Researcher: The target is a GCN5-related N-acetyltransferase from Alphaproteobacteria, possibly just one domain of it, and the design is a 64-residue minibinder.

Target sequence: MPHEYRFVPVSRDDYPMLRRWLAQPHMAGWWGLPEAEIALIDGDLGAGSCDMRIVWADRPFGFVQDYPVRTYGAPHYGHLPDEARALDMFLGDPAYLGAGHGAGFLKARAAALFAQGTPALAVDPDPENHRAVATFARAGFRPLGMKACEDGAPVLVMDMWPEGLDPGRTADEKDLI

Starting binder: SDSQERQLKRMVRRIIRFIRFAEKRLEENGEDDEELAEEFAEQLERYLEILEEFLEEIREEEED

The predicted pose of the binder on its target:
Amino acid sequence: MPHEYRFVPVSRDDYPMLRRWLAQPHMAGWWGLPEAEIALIDGDLGAGSCDMRIVWADRPFGFVQDYPVRTYGAPHYGHLPDEARALDMFLGDPAYLGAGHGAGFLKARAAALFAQGTPALAVDPDPENHRAVATFARAGFRPLGMKACEDGAPVLVMDMWPEGLDPGRTADEKDLI
Amino acid sequence: SDSQERQLKRMVRRIIRFIRFAEKRLEENGEDDEELAEEFAEQLERYLEILEEFLEEIREEEED
Repeated sequence: MPHEYRFVPVSRDDYPMLRRWLAQPHMAGWWGLPEAEIALIDGDLGAGSCDMRIVWADRPFGFVQDYPVRTYGAPHYGHLPDEARALDMFLGDPAYLGAGHGAGFLKARAAALFAQGTPALAVDPDPENHRAVATFARAGFRPLGMKACEDGAPVLVMDMWPEGLDPGRTADEKDLI
Repeated sequence: SDSQERQLKRMVRRIIRFIRFAEKRLEENGEDDEELAEEFAEQLERYLEILEEFLEEIREEEED
């Protein structure tokens, strides 16, 4: 049976748990040092630049954030409407790895954001992070290709559109005719 | 290590993102908002201190 996921806004009371999650072996090399990431989360929380949430199933297990694609002047999101939102996420509790929870909660979060009027979603994983790329693909993000990000380094841009608004689905609609 | 190199890359990218965000926010509020500019400068100093500590840890581990 599909899990029912809840998305609870991050508060400073979550920082000890987030720090423990960021220190897990499966996080090493893909997210930064725990104290650095907490400092960045704390700064984003204070500035109101990101909507950051703890992901719950029967207990808290993950983190997801979303923000307008224009927030950081990203050069790689120029194809998206200004109101599109970028996402990033991780699974914190290792008991939730390898069971489809990442793709599952991303689908639920995306549906909620689309229902609120978000016109498109995007992610920009490191192309060598094959697990993250696979999770995003399973959630419904489509790869668009490699683009240079804020520091010139390559990222894999992937996007998701509400049904019927996807520009890349024009080719599929043509095939139906 | 490869892991430390990726962590360094991520930190540098996030600092660049913060600088871009700060520039846009200051343009939106008028470049004369000295209190906002000071808050961004203090946050940048915090990030740079964390980065410096990380670089020192990498240097120590490479000596062994």

Where does the binder sit?

Modeller: Two of its helices lie against a target helix and the neighbouring loops and strands, a surface mixing acidic side chains with nonpolar and aromatic ones. All structures and outcomes here are computed predictions, untested by experiment. Each candidate is compared with the parent, the best design so far.

Researcher: How does the replacement Arg46→Val affect the binder's recognition of the target?

Modeller: Predicted recognition looks essentially the same, so the parent stays. Arg46, on the binder's second helix, rests against target Ala39 and forms a salt bridge with target Asp42. Valine only grazes Ala39, while binder Arg17 gains a salt bridge to target Asp124. The Asp42 pairing seems dispensable.

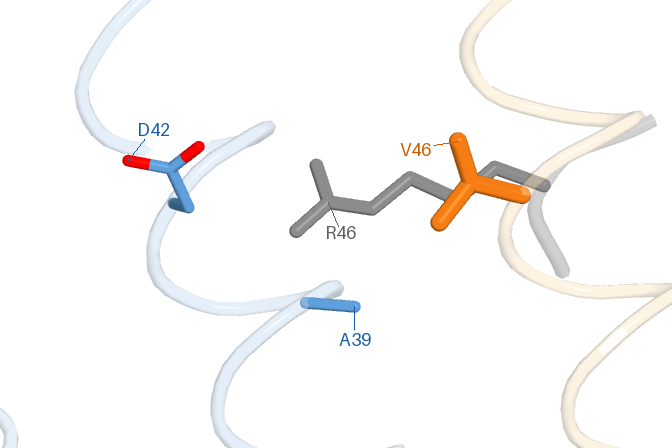
Arg46→Val beside target Ala39 and Asp42, with the old side chain gray, the new one orange and target residues blue. Here and below, any dashes link polar atoms that lie close in one sampled model; the discussion ignores those that don't recur across predictions.

Researcher: Is binding lower or higher after Ile50→Ala?

Modeller: Lower, as modelled, so isoleucine stays. Either side chain at this second-helix position touches target Ala36, but with alanine, binder Arg46 and Tyr47 lose target Ala39, and Tyr47 meets Ala36 instead. Isoleucine's bulk probably helps seat this helix.

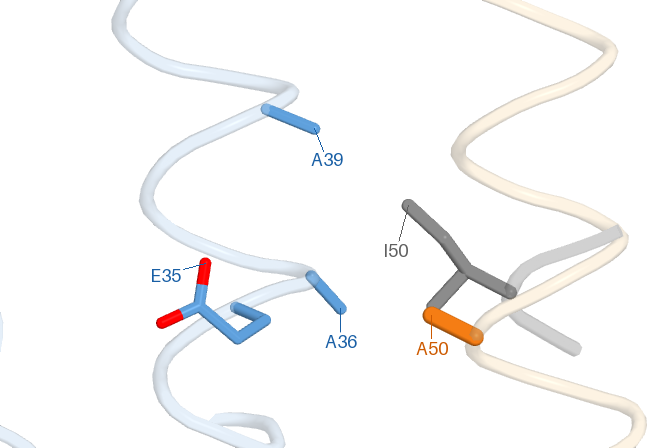
Ile50→Ala with target Glu35, Ala36 and Ala39.

Researcher: Briefly: Lys9→Arg and binding?

Modeller: No appreciable effect is predicted, and lysine is retained. Lys9, on the binder's first helix, only brushes target Asp151, and arginine finds no lasting partner, so little changes at the interface.

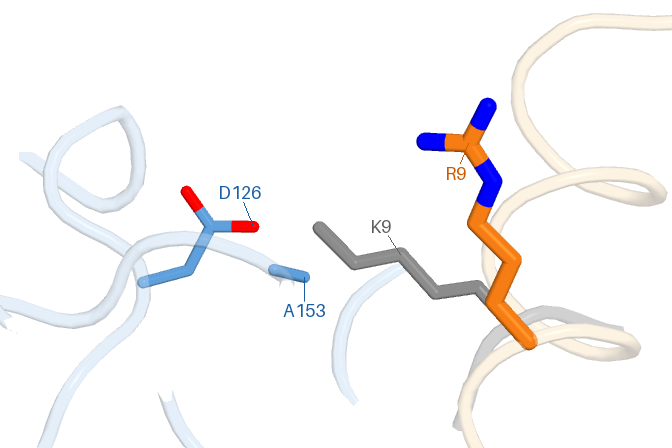
Lys9→Arg with target Asp126 and Ala153.

Researcher: Is the Arg17→Phe candidate worth pursuing for binding?

Modeller: No, it is expected to bind worse. Arg17, on the first helix, lies against target Tyr72 and Glu150 and hydrogen-bonds to target Tyr67. Phenylalanine keeps the packing but cannot make that bond, and binder Arg13 loses contact with target Asp151. A positively charged hydrogen-bond donor likely suits these acidic surroundings better than a nonpolar ring.

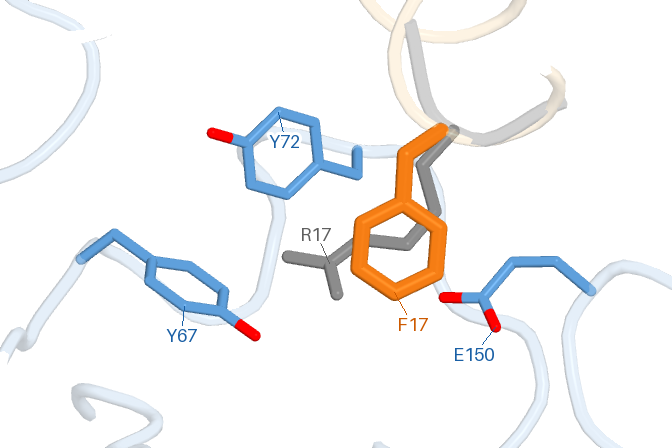
Arg17→Phe with target Tyr67, Tyr72 and Glu150.

Researcher: Could you help me understand what Arg20→Lys does to recognition?

Modeller: It looks essentially the same in the prediction, so the parent stands. From the first helix, Arg20 contacts target Tyr72 and Glu150 and hydrogen-bonds to the target backbone at Gly73 and Glu150. Lysine keeps only the Tyr72 contact. Those bonds may add little overall, perhaps because water can satisfy the same groups.

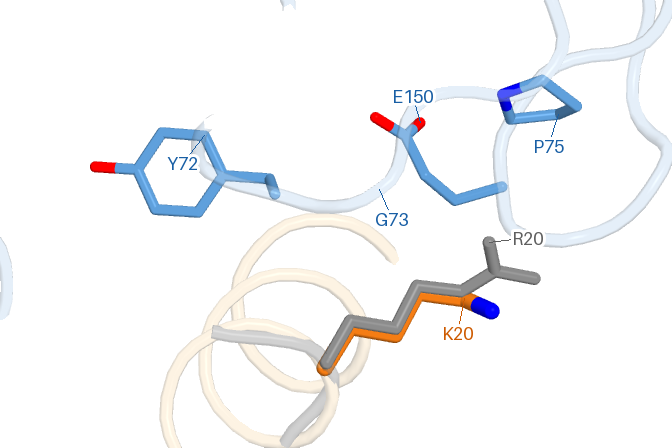
Arg20→Lys with target Tyr72, Gly73, Pro75 and Glu150.

Researcher: Does Arg14→Thr leave binding lower or higher?

Modeller: Neither; computed binding is about level, and the replacement is not kept. Arg14, on the first helix, forms salt bridges with target Glu37 and Asp44 and touches target Leu40. Threonine retains only Leu40. Elsewhere, binder Arg25 gains a hydrogen bond to the backbone of target Ala47, and binder Ile50 reaches target Glu35, while binder Gln7 and Met11 lose target Gly32 and Ala36, respectively. Gains and losses may cancel.

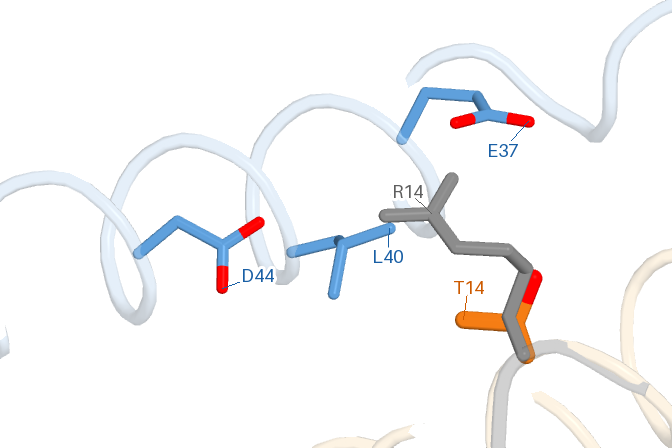
Arg14→Thr with target Glu37, Leu40 and Asp44.

Researcher: In short, what does Arg46→Tyr do for binding?

Modeller: Essentially nothing, by prediction, so arginine remains. Tyrosine keeps the contact with target Ala39 and gives up the salt bridge to target Asp42. Together with the valine result, this suggests a tolerant position.

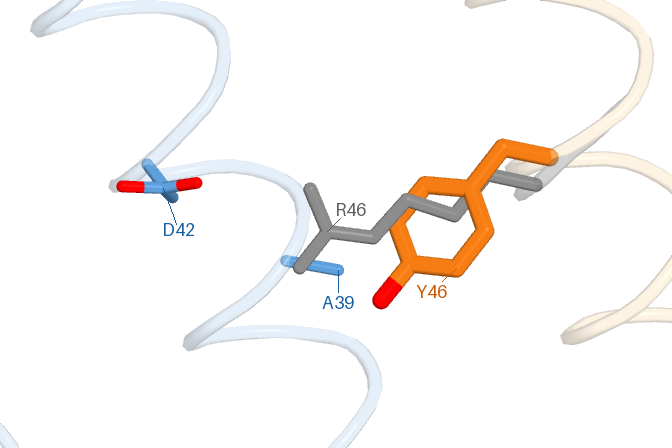
Arg46→Tyr with target Ala39 and Asp42.

Researcher: Is Arg14→Met worth taking forward?

Modeller: Yes, it is predicted to bind better and becomes the parent. Like threonine, methionine keeps target Leu40, drops the salt bridges and brings the new contacts from binder Arg25 and Ile50. This time, though, binder Gln7 and Met11 hold theirs. Removing the charge is evidently not enough; a longer, flexible nonpolar chain may fit against Leu40 without disturbing its neighbours.

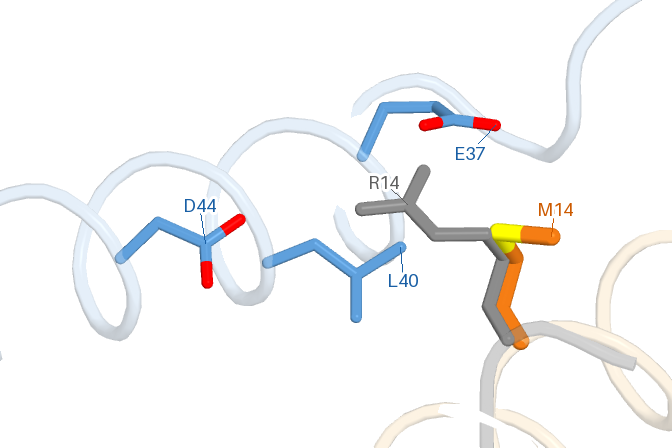
Arg14→Met with target Glu37, Leu40 and Asp44.

Researcher: I wonder how Ser3→Asp affects recognition.

Modeller: Modelled recognition is much the same, so serine stays. Near the start of the first helix, Ser3 skims target Ala28 and Gly29. Aspartate settles against Ala28, but its charge gains no partner, which may be why the contact adds little.

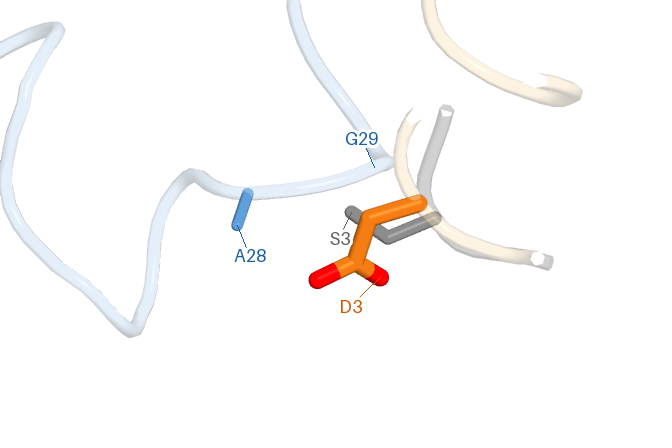
Ser3→Asp with target Ala28 and Gly29.

Researcher: After Phe21→Val, is binding lower or higher?

Modeller: Predicted binding is lower, and the candidate is dropped. The Phe21 ring reaches from the first helix across target Ala47, Ser49, Thr71 and Tyr72, whereas valine reaches only Tyr72. Binder Met11 also loses target Ala36, binder Lys24 loses target Thr71, and binder Arg25 loses its backbone bond to Ala47. Valine appears too small to cover this patch.

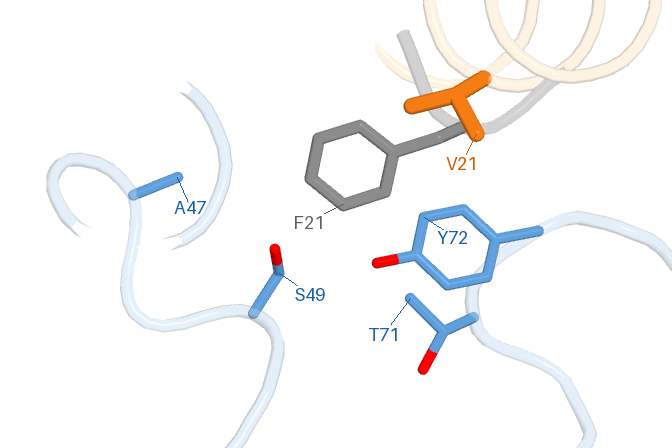
Phe21→Val with target Ala47, Ser49, Thr71 and Tyr72.

Researcher: Briefly: Phe21→Tyr and binding?

Modeller: No real effect is expected, so phenylalanine stays. Tyrosine covers the same target residues, although binder Arg25 again loses its bond to target Ala47. That points to lost ring packing, more than the lost bond, as valine's problem.

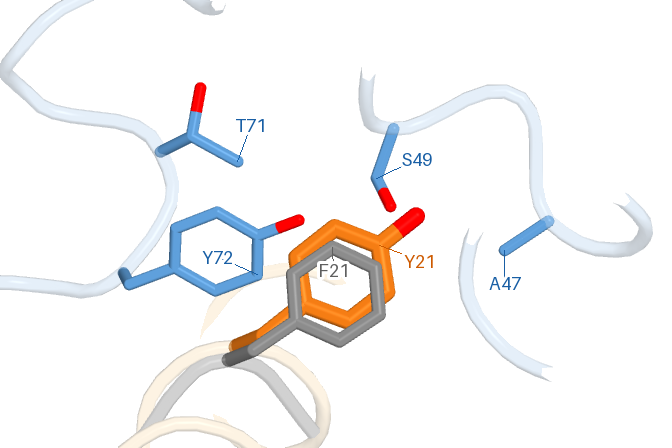
Phe21→Tyr with target Ala47, Ser49, Thr71 and Tyr72.

Researcher: Does Met11→Tyr deserve pursuing for binding?

Modeller: Yes, modelled binding improves, and Tyr11 joins Met14 in the parent. Met11, on the first helix, touches target Leu33 and Ala36, while tyrosine lies over target Ala36 and Leu40. Its broad ring plausibly covers more of the nonpolar surface that binder Met14 also uses. The gain comes despite binder Arg25 losing its hydrogen bond to target Ala47.

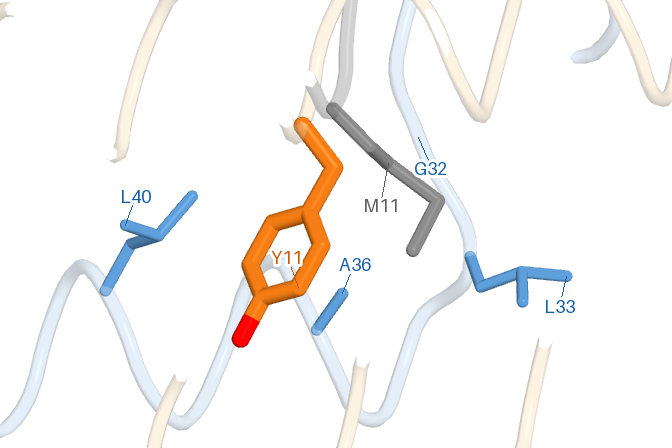
Met11→Tyr with target Gly32, Leu33, Ala36 and Leu40.

Researcher: What is the effect of Arg6→Lys on recognition?

Modeller: It is predicted to be essentially unchanged, and arginine is kept. Arg6, early in the first helix, leans on target Gly29 and Trp30. Lysine touches only Gly29, so the tryptophan contact seems to contribute little.

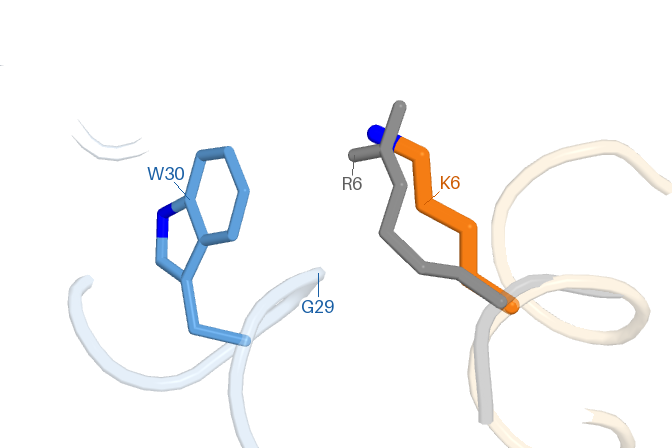
Arg6→Lys with target Gly29 and Trp30.

Researcher: Is binding lower or higher with Ser3→Ile + Phe18→Gln + Gln43→Arg?

Modeller: Higher, as computed, and all three pass into the parent. On the first helix, Ile3 sits against target Ala28, where serine only brushed target Gly29. Gln18 touches target Leu40 and hydrogen-bonds to target Asp44, where phenylalanine had no consistent contact. On the second helix, Arg43 rests on target Gly43, where glutamine merely grazed that residue and target Ala39. Binder Arg17 also gains a salt bridge to target Asp88. This candidate alone cannot show which replacement matters.

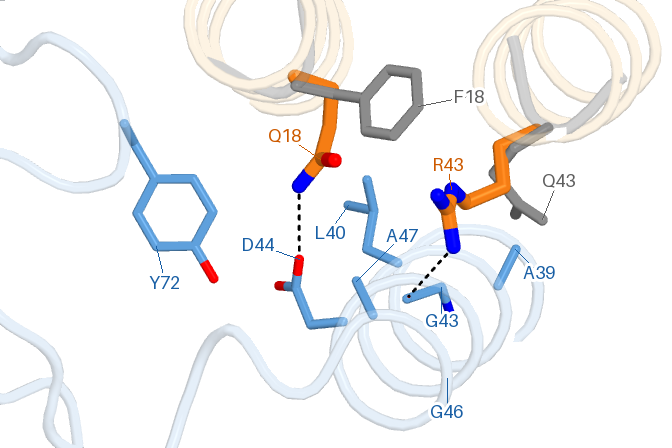
Gln43→Arg + Phe18→Gln with target residues including Ala39, Leu40, Gly43 and Asp44.

Researcher: In brief: Gln18→Phe and binding?

Modeller: No clear effect is predicted, so the parent keeps glutamine. Restoring phenylalanine removes this position's contacts with target Leu40 and Asp44, while binder Arg43 gains a salt bridge to Asp44. Gln18 therefore seems unnecessary for the preceding gain, possibly because Arg43 takes over its partner. The contributions of binder Ile3 and Arg43 remain unseparated.

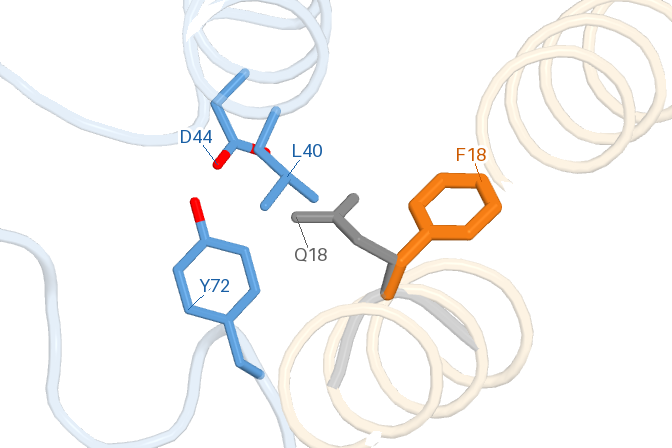
Gln18→Phe with target Leu40, Asp44 and Tyr72.

Researcher: Which design is best overall?

Modeller: The one carrying Ser3→Ile + Met11→Tyr + Arg14→Met + Phe18→Gln + Gln43→Arg. It is predicted to be far better than the starting binder, and its interface is modelled with confidence.

Final binder: SDIQERQLKRYVRMIIRQIRFAEKRLEENGEDDEELAEEFAERLERYLEILEEFLEEIREEEED

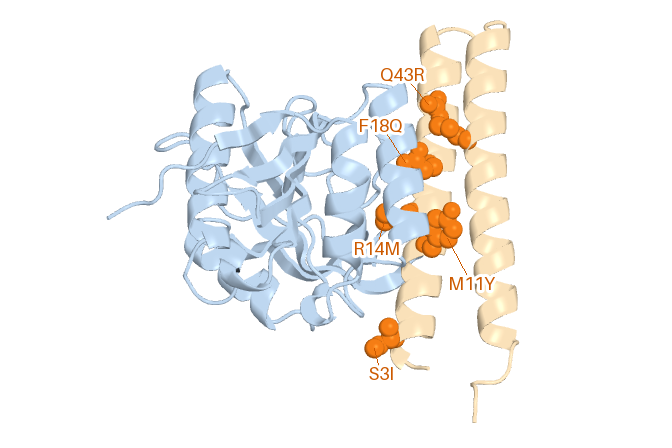
The whole final complex, with the target pale blue, the binder pale orange and side chains that differ from the start as orange spheres.

Researcher: What does this target want from a binder?

Modeller: The predictions favor generous nonpolar coverage of the target helix around Ala36 and Leu40: tyrosine at binder position 11, methionine at 14 and a bulky side chain such as isoleucine at 50. They favor an aromatic ring at binder position 21, either phenylalanine or tyrosine, and arginine at 17, where it can bond to target Tyr67 and pair with target Asp88. Binder Ile3 and Arg43 are supported only together, with either glutamine or phenylalanine at 18.

Binder positions 6, 9 and 20 tolerate swaps between lysine and arginine, though other charges are unexplored there, and position 46 can lose its charge. The changes to avoid, on these predictions, are shrinking the side chains at 21 or 50 and putting a nonpolar ring at 17. Nor is every salt bridge to this acidic surface worth protecting: at binder position 14, methionine is favored over an arginine that makes them.